The target is a YcfA-like protein from Bacillota.

Target sequence: MKSYSSREILKILNADGWYEVNCVGDHHQFKHPIKKGKVTVPHPKKDLPIRTVKSIFKQAGINIS

Starting antibody Fv: VH: QVQLVQSGAEVKKPGASVKVSCKASGYTFTVNEMNWVRQATGQGLEWMGWMNMNSGITGYAQKFQGRVTMTRNTSISTAYMELSSLRSEDTAVYYCARDQLLDIETLSFAMDVWGQGTTVTVSS VL: QSVLTQPPSVSAAPGQKVTISCSGSSSNIGSRNVYWYQQLPGTAPKLLIYSNNKRASGIPDRFSGSKSGTSATLGITGLQTGDEADYYCGTLDRSLDGADVFGGGTKLTVL

A model of the two together, with the target as the first chain:
Amino acid sequence: MKSYSSREILKILNADGWYEVNCVGDHHQFKHPIKKGKVTVPHPKKDLPIRTVKSIFKQAGINIS
Amino acid sequence: QVQLVQSGAEVKKPGASVKVSCKASGYTFTVNEMNWVRQATGQGLEWMGWMNMNSGITGYAQKFQGRVTMTRNTSISTAYMELSSLRSEDTAVYYCARDQLLDIETLSFAMDVWGQGTTVTVSS
Amino acid sequence: QSVLTQPPSVSAAPGQKVTISCSGSSSNIGSRNVYWYQQLPGTAPKLLIYSNNKRASGIPDRFSGSKSGTSATLGITGLQTGDEADYYCGTLDRSLDGADVFGGGTKLTVL
């Protein structure tokens, strides 16, 4: 799996229709008009841990390796 | 059809500010990130920063931190870039460019649509 | 100084092939996808190549891209006088929140 910055993750979520609903500290929270649940992205981060990236994609329902 | 239309040319004195607008049409404005890129005469492209048009989250190139402000008005699908404390070396053409998801398998983005450019001249 | 290094100019005759190199580092080309822009005189940049080797919509197959290690290459075959332009490589750089970086540009002259 390639590494991702928080900016890159935010671009992907925005393209998939997620919108920000809250921000606590550096943690931005997103909802989707159709998909259930929330997604949380720490920002700014140069490189997100791979476990964090996998968790974000799983929660967002974005299929990637 | 997708278009980005920018505001007209500006002539400014050193120390002033300039605010360039970029009006989007033909797509859902909030889906894309907007980038600002400038180009001095006979020089290369210089990235200035980005804004997520939905959330308003920004990131600025280190060179412009403290002098640039990017904003938007989603109700009229318009992005803005304001550069303060202008100097002669800020004389350039300023472009807005949308960042588009072009390959879902690799999650690849590129600036696929650019505005026509706004010439800003800073002279005493 | 541009983060990515390109030759300042290249030239070739109509019908010939030219390549334009773009040299970076592990923090940019080595870890991120490369894109290429064509800038005809007096116009905004136009996207040619994204994701290292994929052509943008409407770009003919005589334009190609590749990437190896920390370097990328734009190839143009069957050169036409209308290809005379400046060409820029670009990518994201990991060093600061995935900032965009560009090469210094290469002026292509078609004899």
């Amino acid at each position: 799996m390639k590494s991702y910055s928080s900016r890159e993750i935010l671009k992907i979520l925005n393209a998939d229709g997620w919108y920000e609903v809250n921000c606590v500290g550096d943690h931005h929270q997103f909802k989707h008009p159709i998909k259930k649940g929330k997604v949380t992205v720490p920002h700014p981060k140069k490189d997100l841990p791979i476990r964090t990236v996998k968790s974000i994609f799983k929660q967002a329902g974005i299929n990637i390796s | 059809q997708v278009q980005l239309v920018q505001s007209g040319a500006e002539v400014k004195k050193p120390g002033a500010s300039v605010k360039v607008s970029c009006k989007a049409s033909g797509y859902t404005f909030t889906v894309n990130e907007m980038n600002w890129v400038r180009q001095a005469t006979g020089q290369g492209l210089e990235w200035m920063g980005w804004m997520n048009m939905n959330s308003g989250i920004t990131g600025y190139a280190q060179k412009f931190q403290g002098r640039v402000t990017m904003t938007r008005n989603t109700s009229i699908s318009t992005a803005y870039m304001e550069l303060s404390s202008l100097r002669s070396e800020d004389t350039a053409v300023y472009y807005c460019a949308r960042d588009q998801l072009l390959d879902i398998e690799t999650l690849s983005f590129a600036m696929d649509v650019w505005g026509q450019g706004t010439t800003v001249t800073v002279s005493s | 100084q541009s983060v990515l290094t390109q030759p300042p100019s290249v030239s070739a005759a109509p019908g010939q092939k030219v390549t334009i190199s773009c040299s970076g580092s592990s923090s940019n080309i080595g870890s991120r996808n490369v894109y290429w822009y064509q800038q005809l005189p007096g116009t905004a940049p136009k996207l040619l190549i994204y994701s290292n080797n994929k052509r943008a919509s409407g770009i003919p197959d005589r334009f190609s891209g590749s990437k190896s290690g920390t370097s990328a290459t734009l190839g143009i075959t069957g050169l036409q006088t209308g290809d005379e332009a400046d060409y820029y490589c670009g990518t994201l750089d990991r060093s600061l929140d995935g900032a965009d970086v560009f090469g210094g540009g290469t002026k292509l002259t078609v004899l």

Each chain is numbered sequentially, with H: marking the heavy chain, L: the light chain and no prefix the target. All structures, and all verdicts on whether binding improves, weakens or holds, are computed rather than measured.

## Trial 1

H:Ile57 rests against Leu10, His28 and His43 of the target. What is the effect of tyrosine in its place?

Prediction: The substitution is disfavored by the calculation, so the starting design remains the parent, the design on which the next trial builds. No reliable bound structure emerges. The aromatic ring may be too large for the space that isoleucine fills.

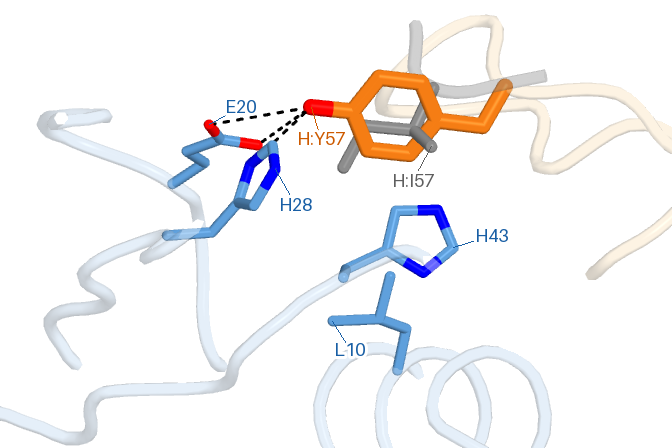
Tyrosine (orange) in place of H:Ile57 (gray), with target residues Leu10, Glu20, His28 and His43 in blue. In every panel, a dashed line is a polar contact in that particular model; some don't hold up in repeat predictions, and the text doesn't count them.

## Trial 2

H:Leu107 contacts Ile12, Phe57 and Ile64, L:Arg94 forms a salt bridge with Asp47, and the L:Gly98 backbone hydrogen-bonds to Arg7. What happens with phenylalanine in place of H:Leu107, alanine in place of L:Arg94 and arginine in place of L:Gly98?

Prediction: The calculation strongly disfavors the set and finds no dependable complex, so the parent stays. A lost salt bridge, crowding, or a positive charge beside Arg7 could each contribute.

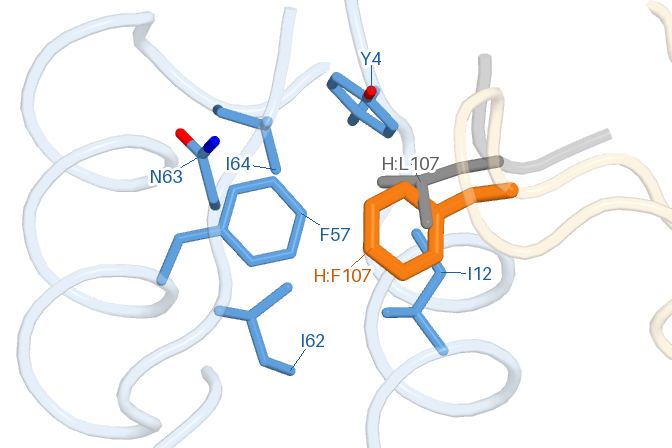
Phenylalanine in place of H:Leu107, with target residues including Ile12, Phe57 and Ile64.

## Trial 3

H:Ile57 meets Leu10, His28 and His43, L:Asp97 grazes Lys46, and the L:Gly98 backbone bonds to Arg7. How does tyrosine in place of H:Ile57 fare alongside asparagine in place of L:Asp97 and tryptophan in place of L:Gly98?

Prediction: Strongly disfavored, and the parent is kept. The binding geometry is uncertain. Tyrosine is already disfavored alone, and tryptophan may add a clash near Arg7.

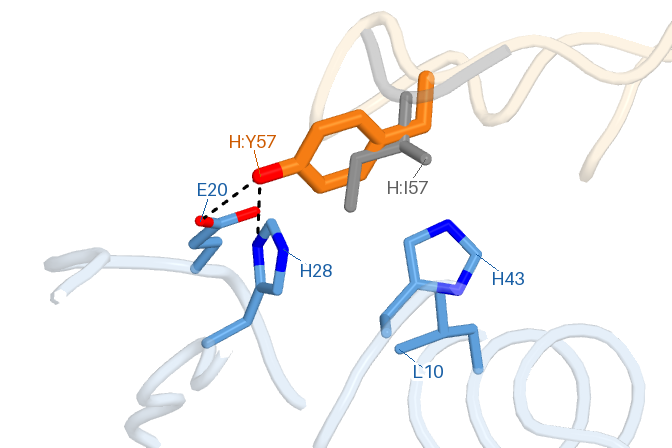
Tyrosine in place of H:Ile57, with the target's Leu10, Glu20, His28 and His43.

## Trial 4

L:Arg32 pairs with Glu8 and hydrogen-bonds to Ser3, close to the like-charged Lys2. L:Ser95 brushes Lys46, and L:Asp100 forms a salt bridge with Arg7. What follows from leucine in place of L:Arg32 and glutamate in place of both L:Ser95 and L:Asp100?

Prediction: The parent stands, as this combination is heavily disfavored. It yields no trustworthy structure. Leucine cannot pair with Glu8, and the longer glutamate may meet Arg7 less well than aspartate does.

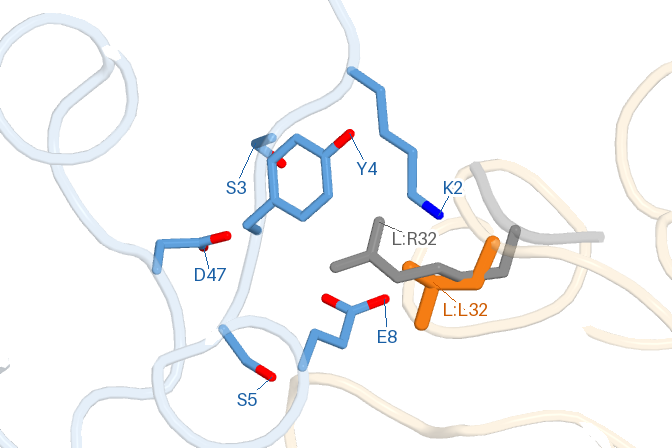
Leucine in place of L:Arg32, with target residues including Lys2, Ser3 and Glu8.

## Trial 5

The H:Val31 backbone bonds to Asn14, H:Ile57 lies against Leu10, His28 and His43, and L:Arg32 holds Ser3 and Glu8. What comes of isoleucine in place of H:Val31, arginine in place of H:Ile57 and histidine in place of L:Arg32?

Prediction: The calculation disfavors them by a wide margin, and none is kept. Without a credible complex, the likely costs are a charge pressed against Leu10 and a short, mostly neutral histidine facing Glu8.

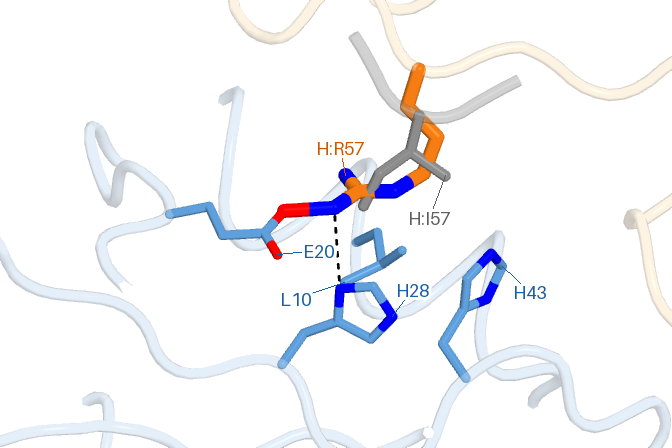
Arginine in place of H:Ile57, with the target's Leu10, Glu20, His28 and His43.

## Trial 6

H:Asn54 hydrogen-bonds to Asn14, H:Phe109 covers Lys11, Ile12 and Ala15, and L:Asp97 just reaches Lys46. What results from glycine in place of H:Asn54, tyrosine in place of H:Phe109 and proline in place of L:Asp97?

Prediction: The calculation is roughly indifferent, and the parent is retained. H:Gly54 only grazes Asn14, as L:Pro97 does Pro44, while H:Tyr109 hydrogen-bonds to Glu8 and leans on Glu8 and Lys11. Elsewhere H:Asn52 bonds to Asn14, H:Glu33 gains a salt bridge with Lys11, and H:Leu107 leaves Ile64. Gains and losses appear to cancel.

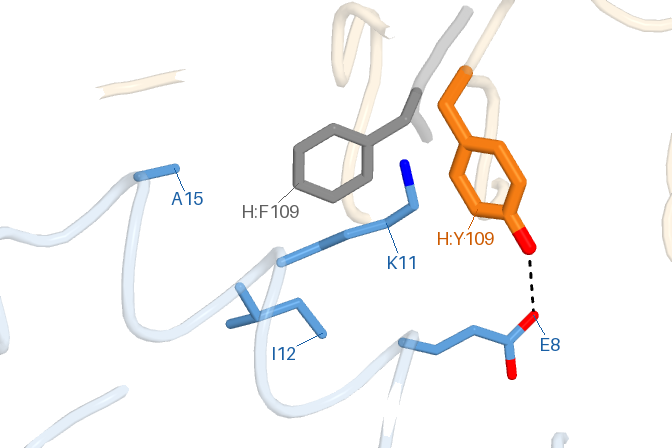
Tyrosine in place of H:Phe109, with the target's Glu8, Lys11, Ile12 and Ala15.

## Trial 7

H:Val31, in CDR-H1, hydrogen-bonds to Asn14 through its backbone. What does arginine in its place do?

Prediction: It is favored by the calculation, and this design becomes the parent. H:Arg31 keeps the backbone bond and also rests on Gly17, just beyond the target's helix. The longer side chain probably reaches surface that valine cannot, so length may matter more than charge here.

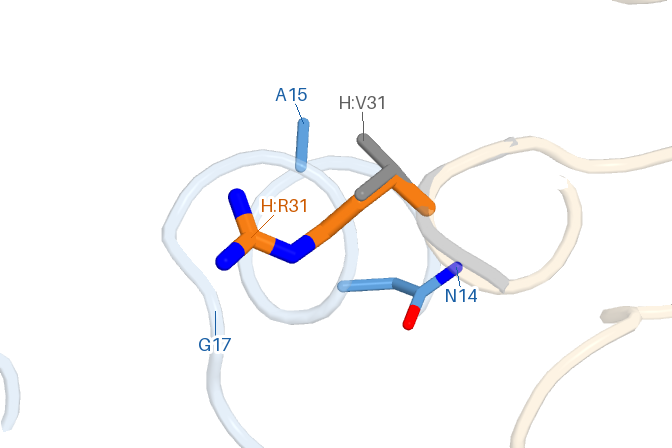
Arginine in place of H:Val31, with the target's Asn14, Ala15 and Gly17.

## Trial 8

L:Arg32, in CDR-L1, lies along Glu8 in a salt bridge and bonds to the Ser3 backbone, but sits near the positive Lys2. How does leucine in its place fare alone?

Prediction: The calculation strongly disfavors it, leaving the parent unchanged. No binding mode is clear. The polar bonds to Glu8 and Ser3 seem to outweigh any repulsion from Lys2.

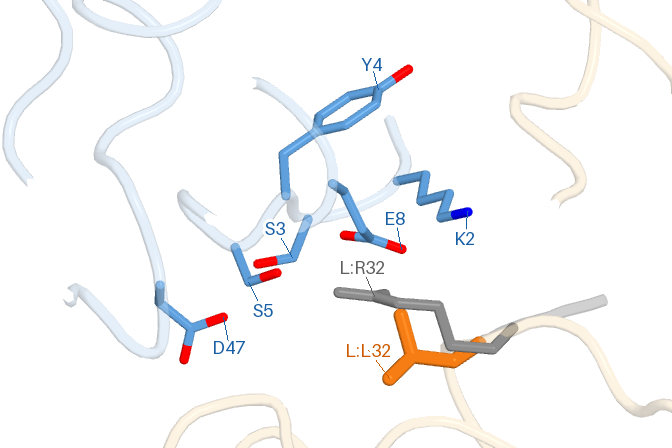
Leucine in place of L:Arg32, with target residues including Lys2, Ser3 and Glu8.

## Trial 9

What about asparagine in place of L:Arg32, putting a neutral, polar group where arginine meets Glu8 and Ser3?

Prediction: Disfavored, though less severely than leucine, and the parent stays. L:Asn32 makes only faint contact with Lys2 and Glu8. L:Arg94 takes over the Glu8 salt bridge and the Ser3 bond, coming near Lys2 itself. This compensation may soften the loss.

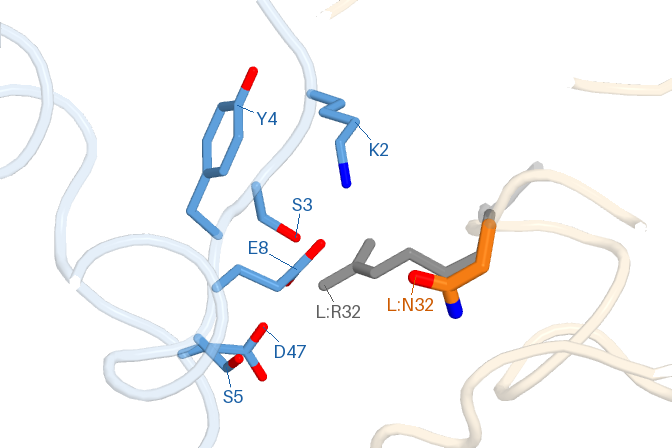
Asparagine in place of L:Arg32, with target residues including Lys2, Ser3, Glu8 and Asp47.

## Trial 10

H:Asn35 hydrogen-bonds to Arg7, H:Asn54 does so to Asn14, and L:Arg32 engages Glu8 and Ser3. What is expected of glutamate in place of H:Asn35, tyrosine in place of H:Asn54 and threonine in place of L:Arg32?

Prediction: The trio is heavily disfavored and is dropped. No convincing complex forms. Losing L:Arg32 could be explanation enough, and glutamate may also overload a site where H:Glu33 and L:Asp100 already offset the charge of Arg7.

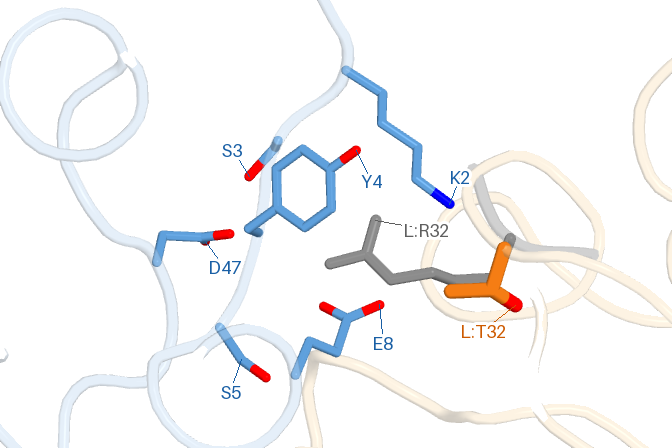
Threonine in place of L:Arg32, with target residues including Lys2, Ser3 and Glu8.

## Trial 11

H:Phe109 covers Lys11, Ile12 and Ala15. In CDR-L3 of this parent, L:Arg94 pairs with Asp47 and L:Asp97 with Lys46. What happens with isoleucine in place of both H:Phe109 and L:Asp97, and histidine in place of L:Arg94?

Prediction: The calculation strongly disfavors the variant, so the parent continues. The new contacts are uncertain, but both salt bridges are probably lost, along with a broad aromatic face against the helix.

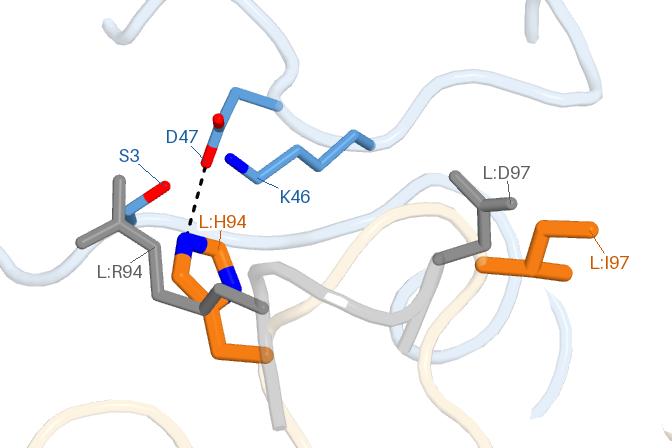
Histidine in place of L:Arg94 and isoleucine in place of L:Asp97, with the target's Ser3, Lys46 and Asp47.

## Trial 12

L:Asp100, in CDR-L3, forms a salt bridge with Arg7. What is the effect of tryptophan in its place?

Prediction: It is disfavored by a large margin, and aspartate stays. The antibody cannot be placed on the target with confidence. Although tryptophan can stack against arginine, here it removes a complementary charge and probably crowds the site.

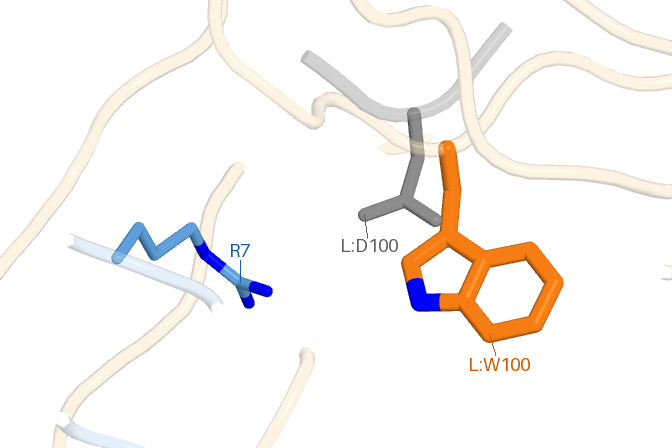
Tryptophan in place of L:Asp100, with the target's Arg7.

## Trial 13

H:Thr58 has no lasting target contact, L:Leu92 rests on Glu8, and L:Arg94 pairs with Asp47. How does the design respond to alanine in place of H:Thr58, aspartate in place of L:Leu92 and phenylalanine in place of L:Arg94?

Prediction: The parent is kept, because the calculation heavily disfavors the set. No bound arrangement is reliable. Aspartate would likely repel Glu8, and phenylalanine offers Asp47 no charge partner.

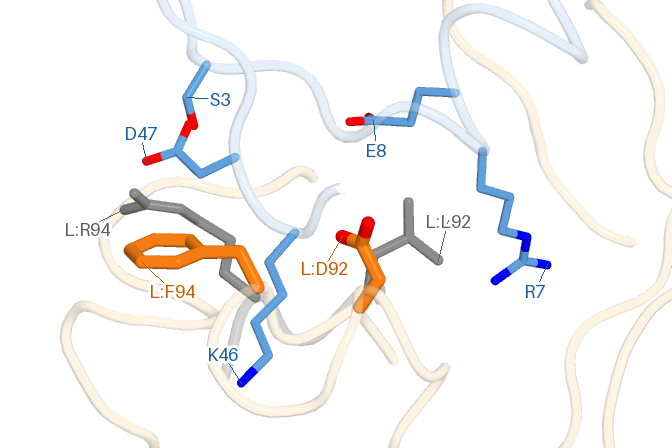
Phenylalanine in place of L:Arg94 and aspartate in place of L:Leu92, with target residues including Arg7, Glu8 and Asp47.

## Trial 14

H:Asn32, in CDR-H1, makes only glancing contact with Asn14. What does proline in its place do?

Prediction: The calculation favors it, and it joins H:Arg31 in the new parent. H:Pro32 has no persistent contact with the target, although H:Leu107 now reaches Ile62. The contacts do not clearly explain the gain. Proline restricts the backbone and may steady the loop in a useful shape.

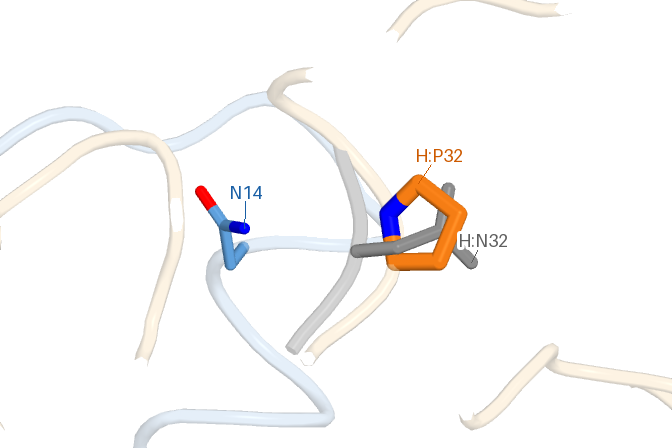
Proline in place of H:Asn32, with the target's Asn14.

## Trial 15

H:Arg31 now hydrogen-bonds to the Ala15 backbone as well as to Asn14. H:Asp99 forms a salt bridge with Lys11, and L:Leu92 rests on Glu8. What follows from threonine in place of H:Arg31, leucine in place of H:Asp99 and isoleucine in place of L:Leu92?

Prediction: Strongly disfavored, so the parent holds. H:Thr31 keeps only the backbone bond to Asn14, H:Leu99 touches Lys11 without balancing its charge, and L:Ile92 merely skims Arg7, Glu8 and Lys11. H:Ser55 gains contact with Glu20, while H:Leu107 loses Ile62. The missing salt bridge is a plausible cause, though it is not tested alone.

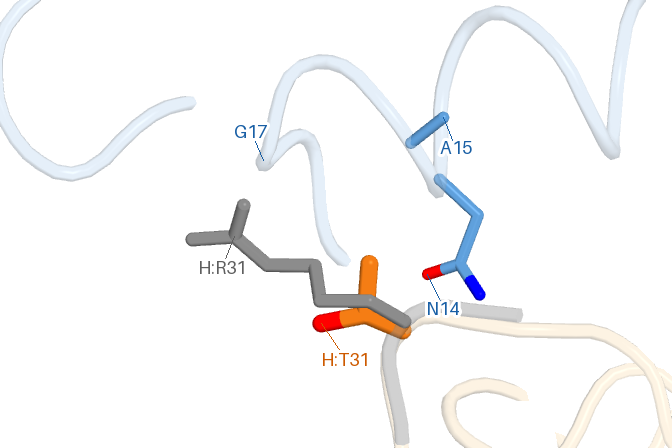
Threonine in place of H:Arg31, with the target's Asn14, Ala15 and Gly17.

## Trial 16

H:Phe109, in CDR-H3, lies across Lys11, Ile12 and Ala15. How does tyrosine in its place fare as the only substitution?

Prediction: It is strongly disfavored by the calculation, and phenylalanine stays. H:Tyr109 keeps Lys11 and Ile12 but loses Ala15, and H:Leu107 slips off Ile62. The hydroxyl may shift the ring on this largely nonpolar patch. In trial 6, with a different parent, a bond to Glu8 or the accompanying substitutions may have offset that cost.

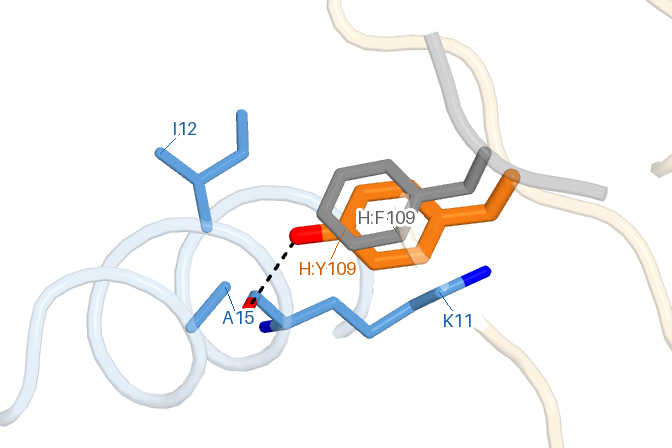
Tyrosine in place of H:Phe109, with the target's Lys11, Ile12 and Ala15.

## Trial 17

Neither H:Met53 in CDR-H2 nor L:Ala56 in CDR-L2 contacts the target consistently, while the L:Gly98 backbone bonds to Arg7. What comes of proline in place of both H:Met53 and L:Ala56, with alanine in place of L:Gly98?

Prediction: The calculation favors the set, and all three are carried forward. L:Ala98 keeps the backbone bond and also nestles against Arg7. H:Pro53 brushes Asn14, and L:Pro56 makes no steady contact. A methyl group may fit where arginine and tryptophan would be too large, and the prolines may stiffen their loops, but no single substitution can be credited.

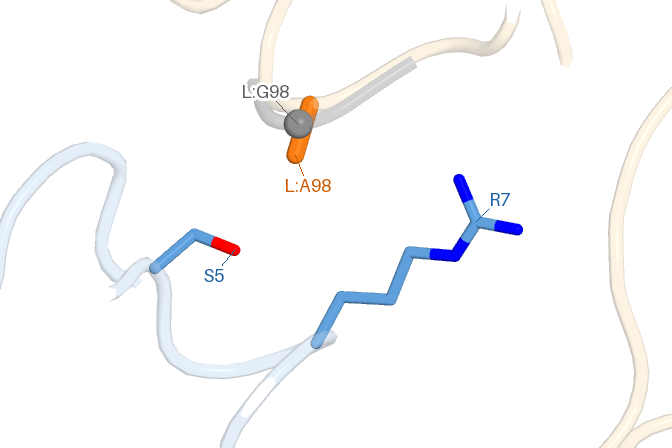
Alanine in place of L:Gly98, with the target's Ser5 and Arg7.

## What the predictions favor

The best design is that of trial 17, carrying H:Arg31, H:Pro32, H:Pro53, L:Pro56 and L:Ala98. The calculation strongly favors it over the start, with moderate confidence in its modelled interface.

Final design: VH: QVQLVQSGAEVKKPGASVKVSCKASGYTFTRPEMNWVRQATGQGLEWMGWMNPNSGITGYAQKFQGRVTMTRNTSISTAYMELSSLRSEDTAVYYCARDQLLDIETLSFAMDVWGQGTTVTVSS VL: QSVLTQPPSVSAAPGQKVTISCSGSSSNIGSRNVYWYQQLPGTAPKLLIYSNNKRPSGIPDRFSGSKSGTSATLGITGLQTGDEADYYCGTLDRSLDAADVFGGGTKLTVL

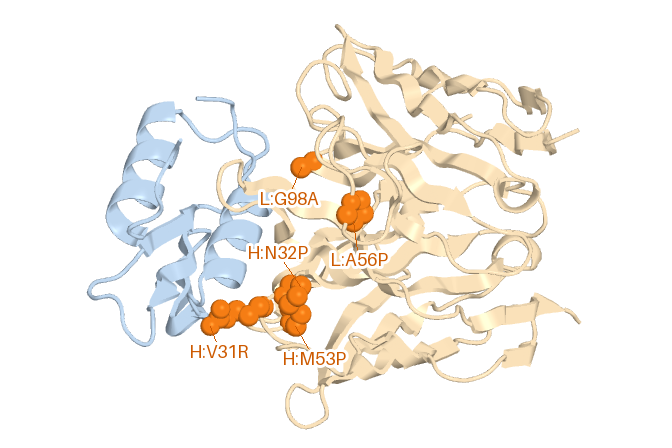
The whole final complex, with the target pale blue, the binder pale orange and side chains that differ from the start as orange spheres.

The predictions favor a binder that matches the charges along the target's helix. Arg7 takes the acids H:Glu33 and L:Asp100, supported by a hydrogen bond from H:Asn35 and the ring of H:Trp50. Lys11 takes H:Asp99, Glu8 takes L:Arg32, and the loop residue Asp47 takes L:Arg94. Single substitutions support the need for L:Arg32 and L:Asp100, whereas the others rest on modelled contacts or combined changes.

The nonpolar contacts appear to need a close fit: H:Ile57 against Leu10, His28 and His43, H:Phe109 across Lys11, Ile12 and Ala15, and the leucines H:Leu101 and H:Leu107 on Ala15 and Ile12 respectively. Asn14 is held by H:Asn52 and the CDR-H1 backbone.

The favored changes leave this core intact. They place a long side chain at H:31, proline at loop positions with little target contact and, as part of a group, a small alanine at L:98. The predictions argue against removing the charge partners, against tyrosine at H:57 or H:109 and, less directly, against a bulky side chain at L:98 beside Arg7.